# A nanobody against a Dialister cyclic nucleotide-binding domain-containing protein

Target sequence: MNHKNYEGLPLFRDMEESRIREILLTAGCYIRNFKKGNYIYEENEIIRSIGLILSGHVYMIREDLWGEKDILVRMGRGELFGENFACSPHPASSVTFYAQEEAEVLFIPYDRLLRHAGDGDVLVFIKNLIAMMTSKSQELMRKINVISRKSLRAKIQCFLSMEAEKAGSCDFTIPFSREDMAEYICANRSALSRELRAMEKDGLITLQGRKCHILQK

Starting nanobody: EVKLVESGGGLVQPGGSLRLSCAASGFSVSIASMAWYRQTPGKQRDLVADIVSSGRTAYGDSVKGRFTISRDNTKNTVYLQMNSLKPEDTAVYYCTAVYRVSPETLNVRSSWGQGTQVTVSS

Computed backbone of the complex, before any changes:
Amino acid sequence: MNHKNYEGLPLFRDMEESRIREILLTAGCYIRNFKKGNYIYEENEIIRSIGLILSGHVYMIREDLWGEKDILVRMGRGELFGENFACSPHPASSVTFYAQEEAEVLFIPYDRLLRHAGDGDVLVFIKNLIAMMTSKSQELMRKINVISRKSLRAKIQCFLSMEAEKAGSCDFTIPFSREDMAEYICANRSALSRELRAMEKDGLITLQGRKCHILQK
Amino acid sequence: EVKLVESGGGLVQPGGSLRLSCAASGFSVSIASMAWYRQTPGKQRDLVADIVSSGRTAYGDSVKGRFTISRDNTKNTVYLQMNSLKPEDTAVYYCTAVYRVSPETLNVRSSWGQGTQVTVSS
């Protein structure tokens, strides 16, 4: 089977398969495969193409002056990378992108895409791209709200409140392991576990595995 | 086997003209997205011009009005007519293609030629 499953990807929302075929050629998009550990874009590289992950995982990392490496973002299928540079007047990357595992990436040459914006299908594609960038920005703003809280309890309360809003209920499943949740809120895993128990003892929440109930009083 | 073979490069005086050719094999240029890129030493490749399957063309700002991309479907060849050449046009010019391997697939592949040198002496 030679088809790529673009179904469910926000970038192709409201596009028929025949239109996807034409837009990929019109925009000059192309697919590359990367082996585990391959660098996709390096720091200081001029990035002119947005990457869309079709399979695998791509990490965005930055190394400080002391050689410490920070994984800033882990990205998987359906996520964009490099758009902050390719779509910017300053396309030199401040980060490195590399394949955490075997990955398949669709590259979207942004400058070439824009030169064909007069095509109606290209315009829809660009609108979908903007919607993806907007959604990503909103998620970053939510993360900043959580991590900017001054105490661990306040971070947890902010995080749980956001998850309850997403669920539309004070009874919901936390979508992260404790390790992933600790990483998201920028906290120590052991400290997170202790604080969650303290919040249960104080009658603020109940937890059974990942199932959470916020106690309203 | 997909191949792209550039030709027509050379040395030209400022204000002169050159015509680059890109002969393609292994796919039809009429249903592909073809482009010319150029690269000066130590710099990234820059898009010069493209022509998509519908025949629509686009150009980089620095070459618009001076360069013309065209294709001849019967010869399976893409051309870049370069007029009013300037020293800053000095670069290696690469032909590129984006194409589908078969009509049923959404998968697109990219191929690049070996490049042809254009030198505009001041």
């Amino acid at each position: 089977m030679n088809h790529k499953n673009y179904e469910g990807l926000p970038l192709f929302r409201d596009m028929e398969e025949s239109r996807i075929r034409e837009i990929l050629l019109t925009a000059g998009c192309y697919i590359r495969n990367f082996k585990k550990g391959n660098y996709i874009y390096e720091e200081n590289e001029i990035i002119r193409s947005i990457g869309l992950i079709l399979s695998g995982h791509v990490y965005m990392i930055r190394e400080d002056l002391w050689g410490e490496k920070d994984i800033l973002v882990r990205m998987g299928r359906g996520e964009l990378f490099g758009e902050n540079f390719a779509c910017s007047p300053h396309p030199a990357s401040s980060v490195t992108f590399y394949a955490q595992e075997e990955a398949e990436v669709l590259f979207i040459p942004y400058d070439r895409l824009l030169r064909h914006a007069g095509d109606g299908d290209v315009l829809v594609f660009i609108k979908n791209l903007i919607a993806m960038m907007t959604s990503k920005s909103q998620e970053l703003m939510r993360k900043i709200n959580v991590i900017s809280r001054k105490s661990l309890r306040a971070k947890i309360q902010c995080f749980l409140s956001m998850e309850a809003e997403k669920a539309g209920s004070c009874d919901f499943t936390i979508p992260f392991s404790r390790e992933d949740m600790a990483e998201y809120i920028c906290a120590n895993r052991s400290a997170l576990s202790r604080e969650l128990r303290a919040m249960e003892k104080d009658g603020l929440i109940t937890l059974q595995g990942r199932k959470c109930h916020i106690l309203q009083k | 086997e997909v191949k792209l073979v550039e030709s027509g490069g050379g040395l030209v005086q400022p204000g002169g003209s050159l015509r680059l050719s890109c002969a393609a094999s292994g796919f039809s240029v009429s249903i592909a997205s073809m482009a010319w890129y150029r690269q000066t030493p130590g710099k990234q490749r820059d898009l010069v011009a493209d022509i998509v399957s519908s025949g629509r063309t686009a150009y980089g700002d620095s070459v618009k009005g001076r360069f013309t991309i065209s294709r001849d479907n019967t010869k399976n060849t893409v051309y870049l007519q370069m007029n009013s050449l300037k020293p800053e046009d000095t670069a290696v010019y690469y032909c590129t293609a984006v194409y589908r391997v078969s009509p049923e697939t959404l998968n697109v592949r990219s191929s690049w030629g070996q490049g042809t040198q254009v030198t505009v002496s001041s």

The site on this Dialister protein comprised a helical stretch from Glu17 to Thr26, a strand carrying Tyr30 and Ile31, and a basic helix bearing Arg112, Arg115 and His116. The binder's CDR3 lay across the first two, while CDR2 faced the third. Numbering is sequential along each chain and follows no antibody scheme. All structures and outcomes here were computed, and experiments might disagree.

## CDR3 packing and the basic helix

The first mutant changed binder Val98 to Ile and Leu106 to Trp. Val98 had rested on target Gly28, and Leu106 among target Tyr6, Glu17, Ile20 and Arg21. The pair was predicted to reduce affinity relative to the start. No reliable pose emerged, so crowding by the larger side chains is only a guess.

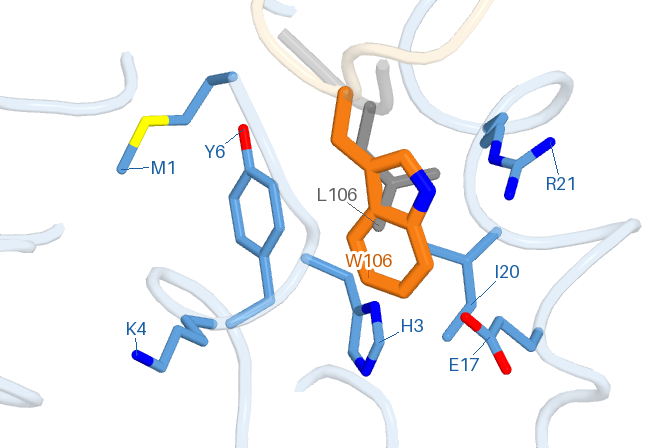
Leu106 to Trp near target Tyr6, Glu17, Ile20 and Arg21, with the old side chain gray, the new one orange and target residues blue. Here and below, any dashes link polar atoms that lie close in one sampled model; only those that persist from model to model count as bonds in the text.

In CDR2, Asp50 to Gln came with Arg56 to Lys. Asp50 had formed a salt bridge with target Arg112 and a hydrogen bond with target His116, which Arg56 also touched. Introducing these edits sharply lowered predicted affinity. The binder could not be placed with confidence, but a neutral amide would forfeit the salt bridge, a plausible cost.

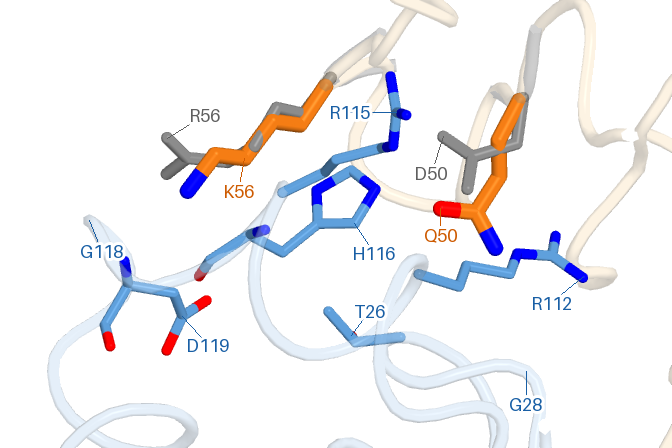
Asp50 to Gln and Arg56 to Lys, laid onto the earlier pose, near target Arg112, His116 and Asp119.

Binder Val98 to Leu, over target Gly28, was paired with Val108 to Ile. Val108 had touched target Leu25 and Tyr30 and shared a backbone hydrogen bond with Ile31. The expected effect on affinity was detrimental. Without a dependable structure, neither edit could be singled out.

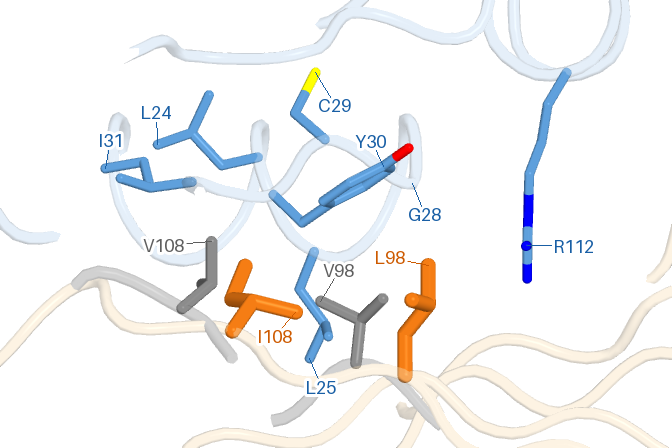
Val108 to Ile and Val98 to Leu beside target Leu25, Gly28, Tyr30 and Ile31.

Next came binder Asp50 to Glu and Ser53 to Asp. Asp50 had held target Arg112 and His116, while Ser53 grazed target Glu22. Modelled recognition of the target was far poorer, and the pose was uncertain. Since glutamate keeps the charge, side-chain length may matter at position 50, though Asp53 might also have been repelled by Glu22.

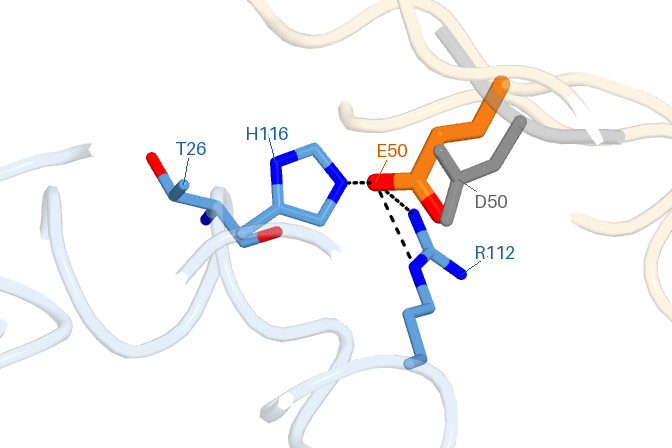
Asp50 to Glu near target Thr26, Arg112 and His116.

Binder Arg56 to Trp and Val98 to Ser replaced residues lying against target His116 and Gly28, respectively. The prediction was a large regression from the best design so far, still the starting sequence. No trustworthy pose was available to distinguish added bulk at 56 from lost hydrophobic contact at 98.

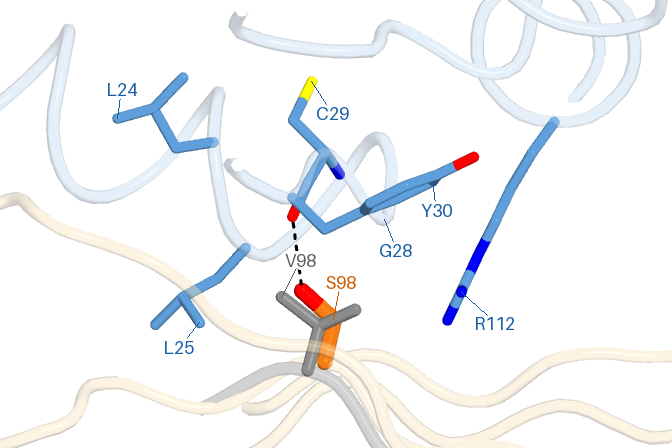
Val98 to Ser near target Leu25, Gly28 and Tyr30.

## CDR3 along the strand and neighbouring helix

Binder Val108 to Ala and Ser110 to Glu altered two neighbours of target Tyr30, with Val108 also reaching target Leu25. This pair was predicted to enhance affinity and was carried forward. Ala108 lost the side-chain packing but kept the backbone bond to target Ile31, and Glu110 stayed against Tyr30. Framework Leu47 gained contacts with target Asp111 and Arg115, so the binder may have settled differently; the local contacts did not explain the gain.

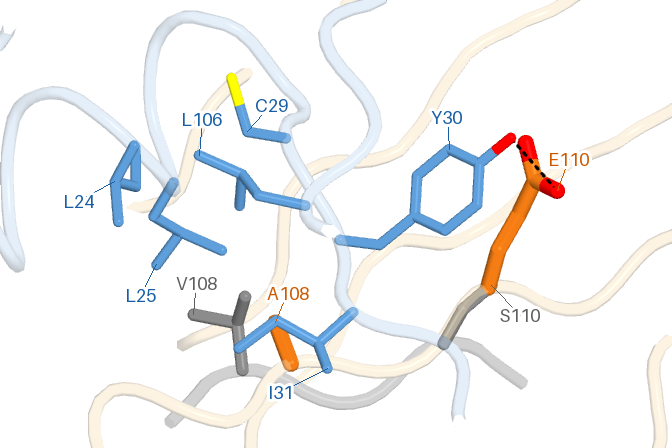
Val108 to Ala and Ser110 to Glu beside target Leu25, Tyr30 and Ile31.

Binder Arg100 to Phe was made alone. In the best design so far, the arginine lay against target Arg21 and hydrogen-bonded to its backbone. Introducing phenylalanine raised predicted affinity, and the edit was kept. The ring covered target Arg21, Leu24 and Leu25, while the backbones of binder Pro103 and Leu106 gained hydrogen bonds to target Arg21 and Tyr6, respectively. It probably helped by burying the leucines and removing a positive charge beside Arg21.

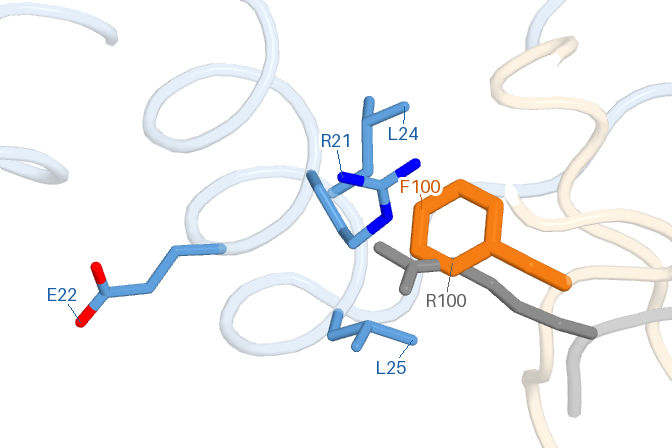
Arg100 to Phe among target Arg21, Glu22, Leu24 and Leu25.

Binder Ser33 to Arg, in CDR1, accompanied Phe100 to Asp. Ser33 had hydrogen-bonded to target Arg112 and the Leu25 backbone, and Phe100 had covered the leucine patch. The computed effect on affinity was severely detrimental, with no convincing pose. Either an arginine beside Arg112 or a carboxylate against leucines could have been costly.

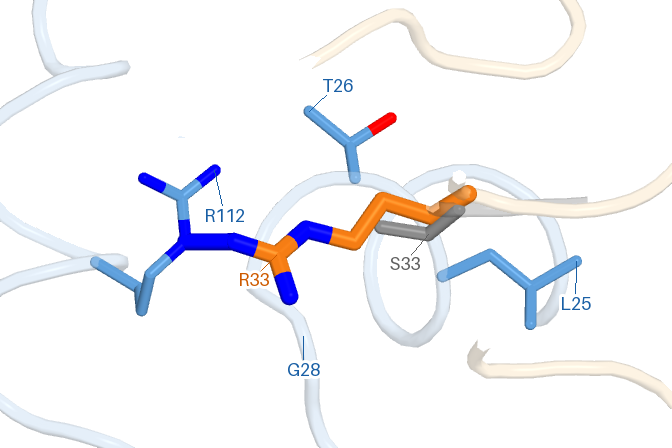
Ser33 to Arg near target Leu25, Thr26, Gly28 and Arg112.

Binder Phe100 to Arg and Pro103 to Gly changed two partners of target Arg21, one touching through its ring, the other through its backbone. Predicted recognition was poorer. Arg100 regained its hydrogen bond but lost target Leu24 and brought like charge near Arg21, while Gly103 made no lasting contact. That fitted a preference for phenylalanine, although glycine may also have loosened the loop.

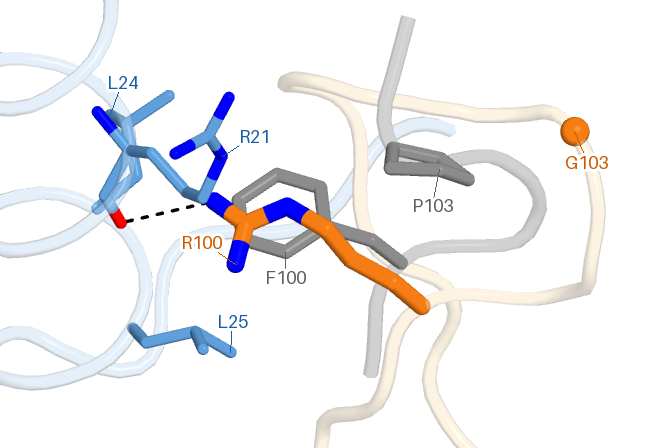
Phe100 to Arg and Pro103 to Gly beside target Arg21, Leu24 and Leu25.

## The CDR2 rim and CDR3 side chains

Binder Ser53 to Asp was combined with Val98 to Trp. Ser53 had only brushed target Leu25, and Val98 sat on target Gly28 and Tyr30. In the model, this was an affinity-reducing change. Asp53 leaned on Leu25, and Trp98 reached target Arg112 and hydrogen-bonded to the Gly28 backbone, but binder Arg56 left target His116. The added contacts did not explain the loss; fitting the indole may have strained the interface.

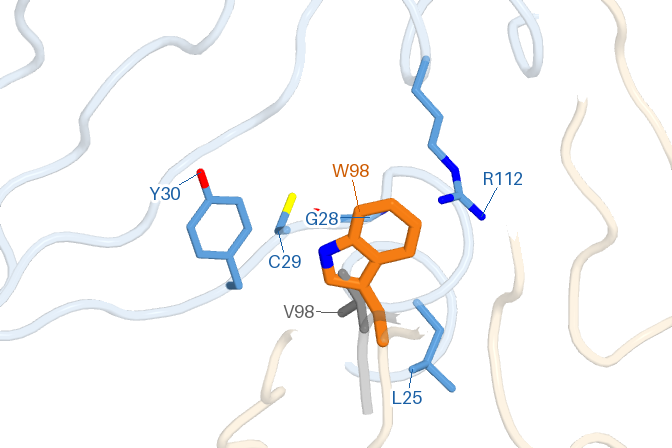
Val98 to Trp near target Gly28, Tyr30 and Arg112.

The next mutant carried binder Tyr59 to Ser and Leu106 to Phe. Tyr59 had scarcely met target Arg115, whereas Leu106 nestled among target His3, Tyr6, Glu17, Ile20 and Arg21. These edits greatly lowered predicted affinity. Ser59 remained peripheral, Phe106 lost Ile20, and binder Arg56 lost its contact with target His116, as did Arg109 its bond to target Ile31. A flat ring probably fitted the pocket less well than a branched leucine.

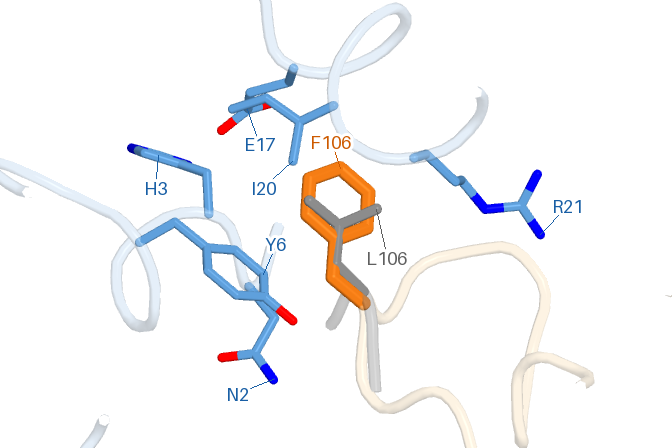
Leu106 to Phe among target His3, Tyr6, Glu17, Ile20 and Arg21.

Binder Thr57 to Pro and Tyr99 to Val replaced residues that skimmed target His116 and Leu25, respectively. Essentially no effect on affinity was predicted, and neither edit was kept. Pro57 had no stable contact, Val99 remained marginal, and binder Arg56 slipped off His116. Both edited positions apparently contributed little.

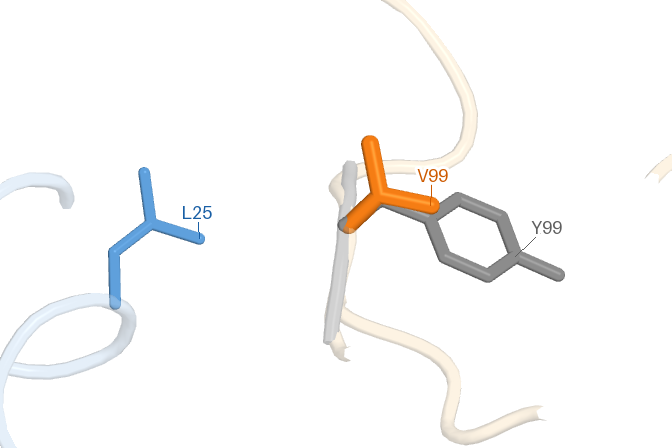
Tyr99 to Val beside target Leu25.

Binder Tyr59 to Asp, at the fringe of target Arg115, came with Val98 to Ala, over target Gly28 and Tyr30. Computed recognition was poorer. Arg115 gained a hydrogen bond to the Asp59 backbone and a salt bridge with binder Asp61, but lost its packing against binder Leu47. Ala98 no longer reached Tyr30. The lost packing may have outweighed the new polar contacts.

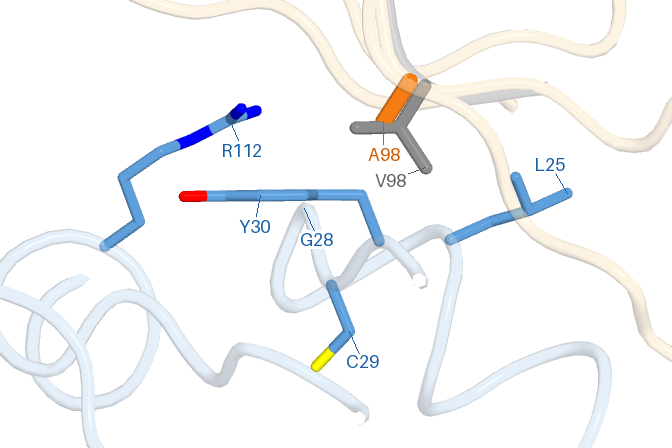
Val98 to Ala near target Gly28, Cys29 and Tyr30.

## The strand edge and the helix end

Binder Asn107 to Asp and Ala108 to Ile both lay by target Ile31, which Asn107 grazed and Ala108 held through a backbone bond. The pair was a predicted improvement on the best design so far and was retained. Asp107 remained marginal, while Ile108 kept the bond and packed against target Leu24, Leu25, Cys29, Tyr30 and Ile31. Filling this hydrophobic surface was the likely benefit, though the edits were not separated. Ile108 had fared worse alongside Leu98, perhaps because of that partner or the different background.

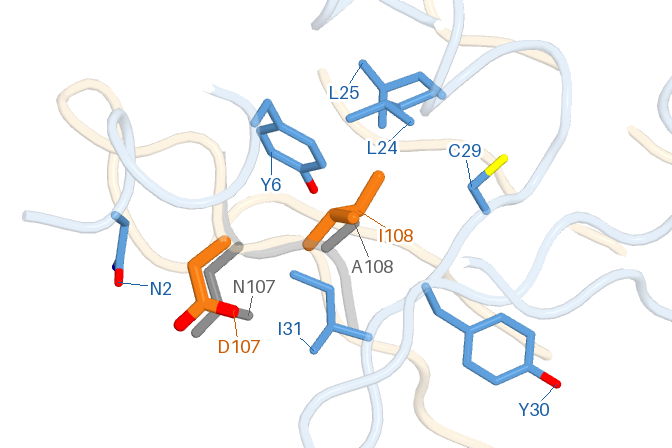
Ala108 to Ile and Asn107 to Asp near target Leu24, Leu25, Tyr30 and Ile31.

Binder Ser33 to Thr was paired with Val52 to Ile. Ser33 had linked target Leu25 and Arg112, and Val52 touched target Thr26. These edits left predicted affinity about the same and were not adopted. Thr33 kept only the bond to the Leu25 backbone, Ile52 stayed on Thr26, and binder Asp107 gained a hydrogen bond to target Asn2. Small losses and gains may have cancelled.

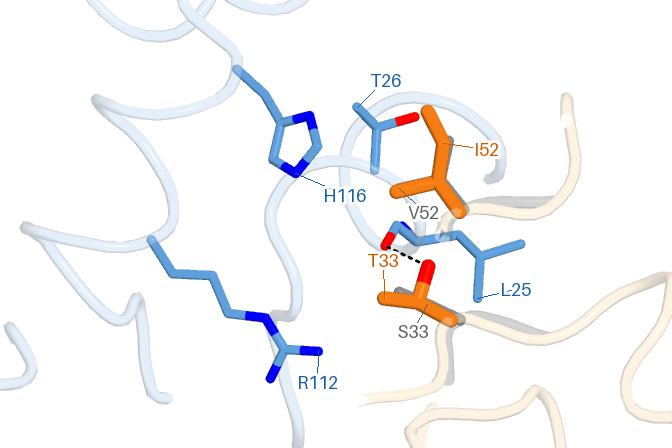
Ser33 to Thr and Val52 to Ile near target Leu25, Thr26, Arg112 and His116.

## What the target wants

The best design overall carried Arg100 to Phe, Asn107 to Asp, Val108 to Ile and Ser110 to Glu. It had a confidently modelled interface and was predicted to bind far better than the start.

Its sequence: EVKLVESGGGLVQPGGSLRLSCAASGFSVSIASMAWYRQTPGKQRDLVADIVSSGRTAYGDSVKGRFTISRDNTKNTVYLQMNSLKPEDTAVYYCTAVYFVSPETLDIRESWGQGTQVTVSS

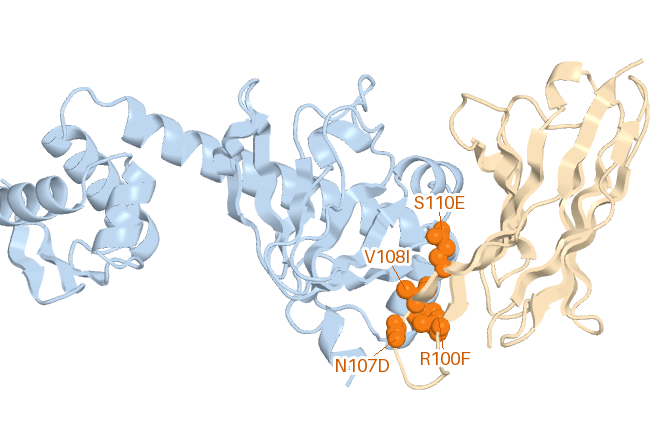
The whole final complex, with the target pale blue, the binder pale orange and side chains that differ from the start as orange spheres.

The predictions favored a CDR3 with well-fitted hydrophobic side chains. The clearest case, tested alone, was phenylalanine at binder position 100, over target Leu24 and Leu25. Paired edits pointed to leucine at 106, reaching target Ile20, and isoleucine at 108, with its backbone bonded to target Ile31. They also favored valine at 98, where every replacement belonged to a losing mutant.

On the polar side, the predictions favored keeping binder Asp50 against target Arg112 and His116, with a small hydroxyl side chain at binder position 33. Binder positions 52, 57 and 99 tolerated the changes tried. The changes to avoid appeared to be charge at 100, aromatic bulk at 106, resizing 98, arginine at 33, and neutralizing or lengthening Asp50.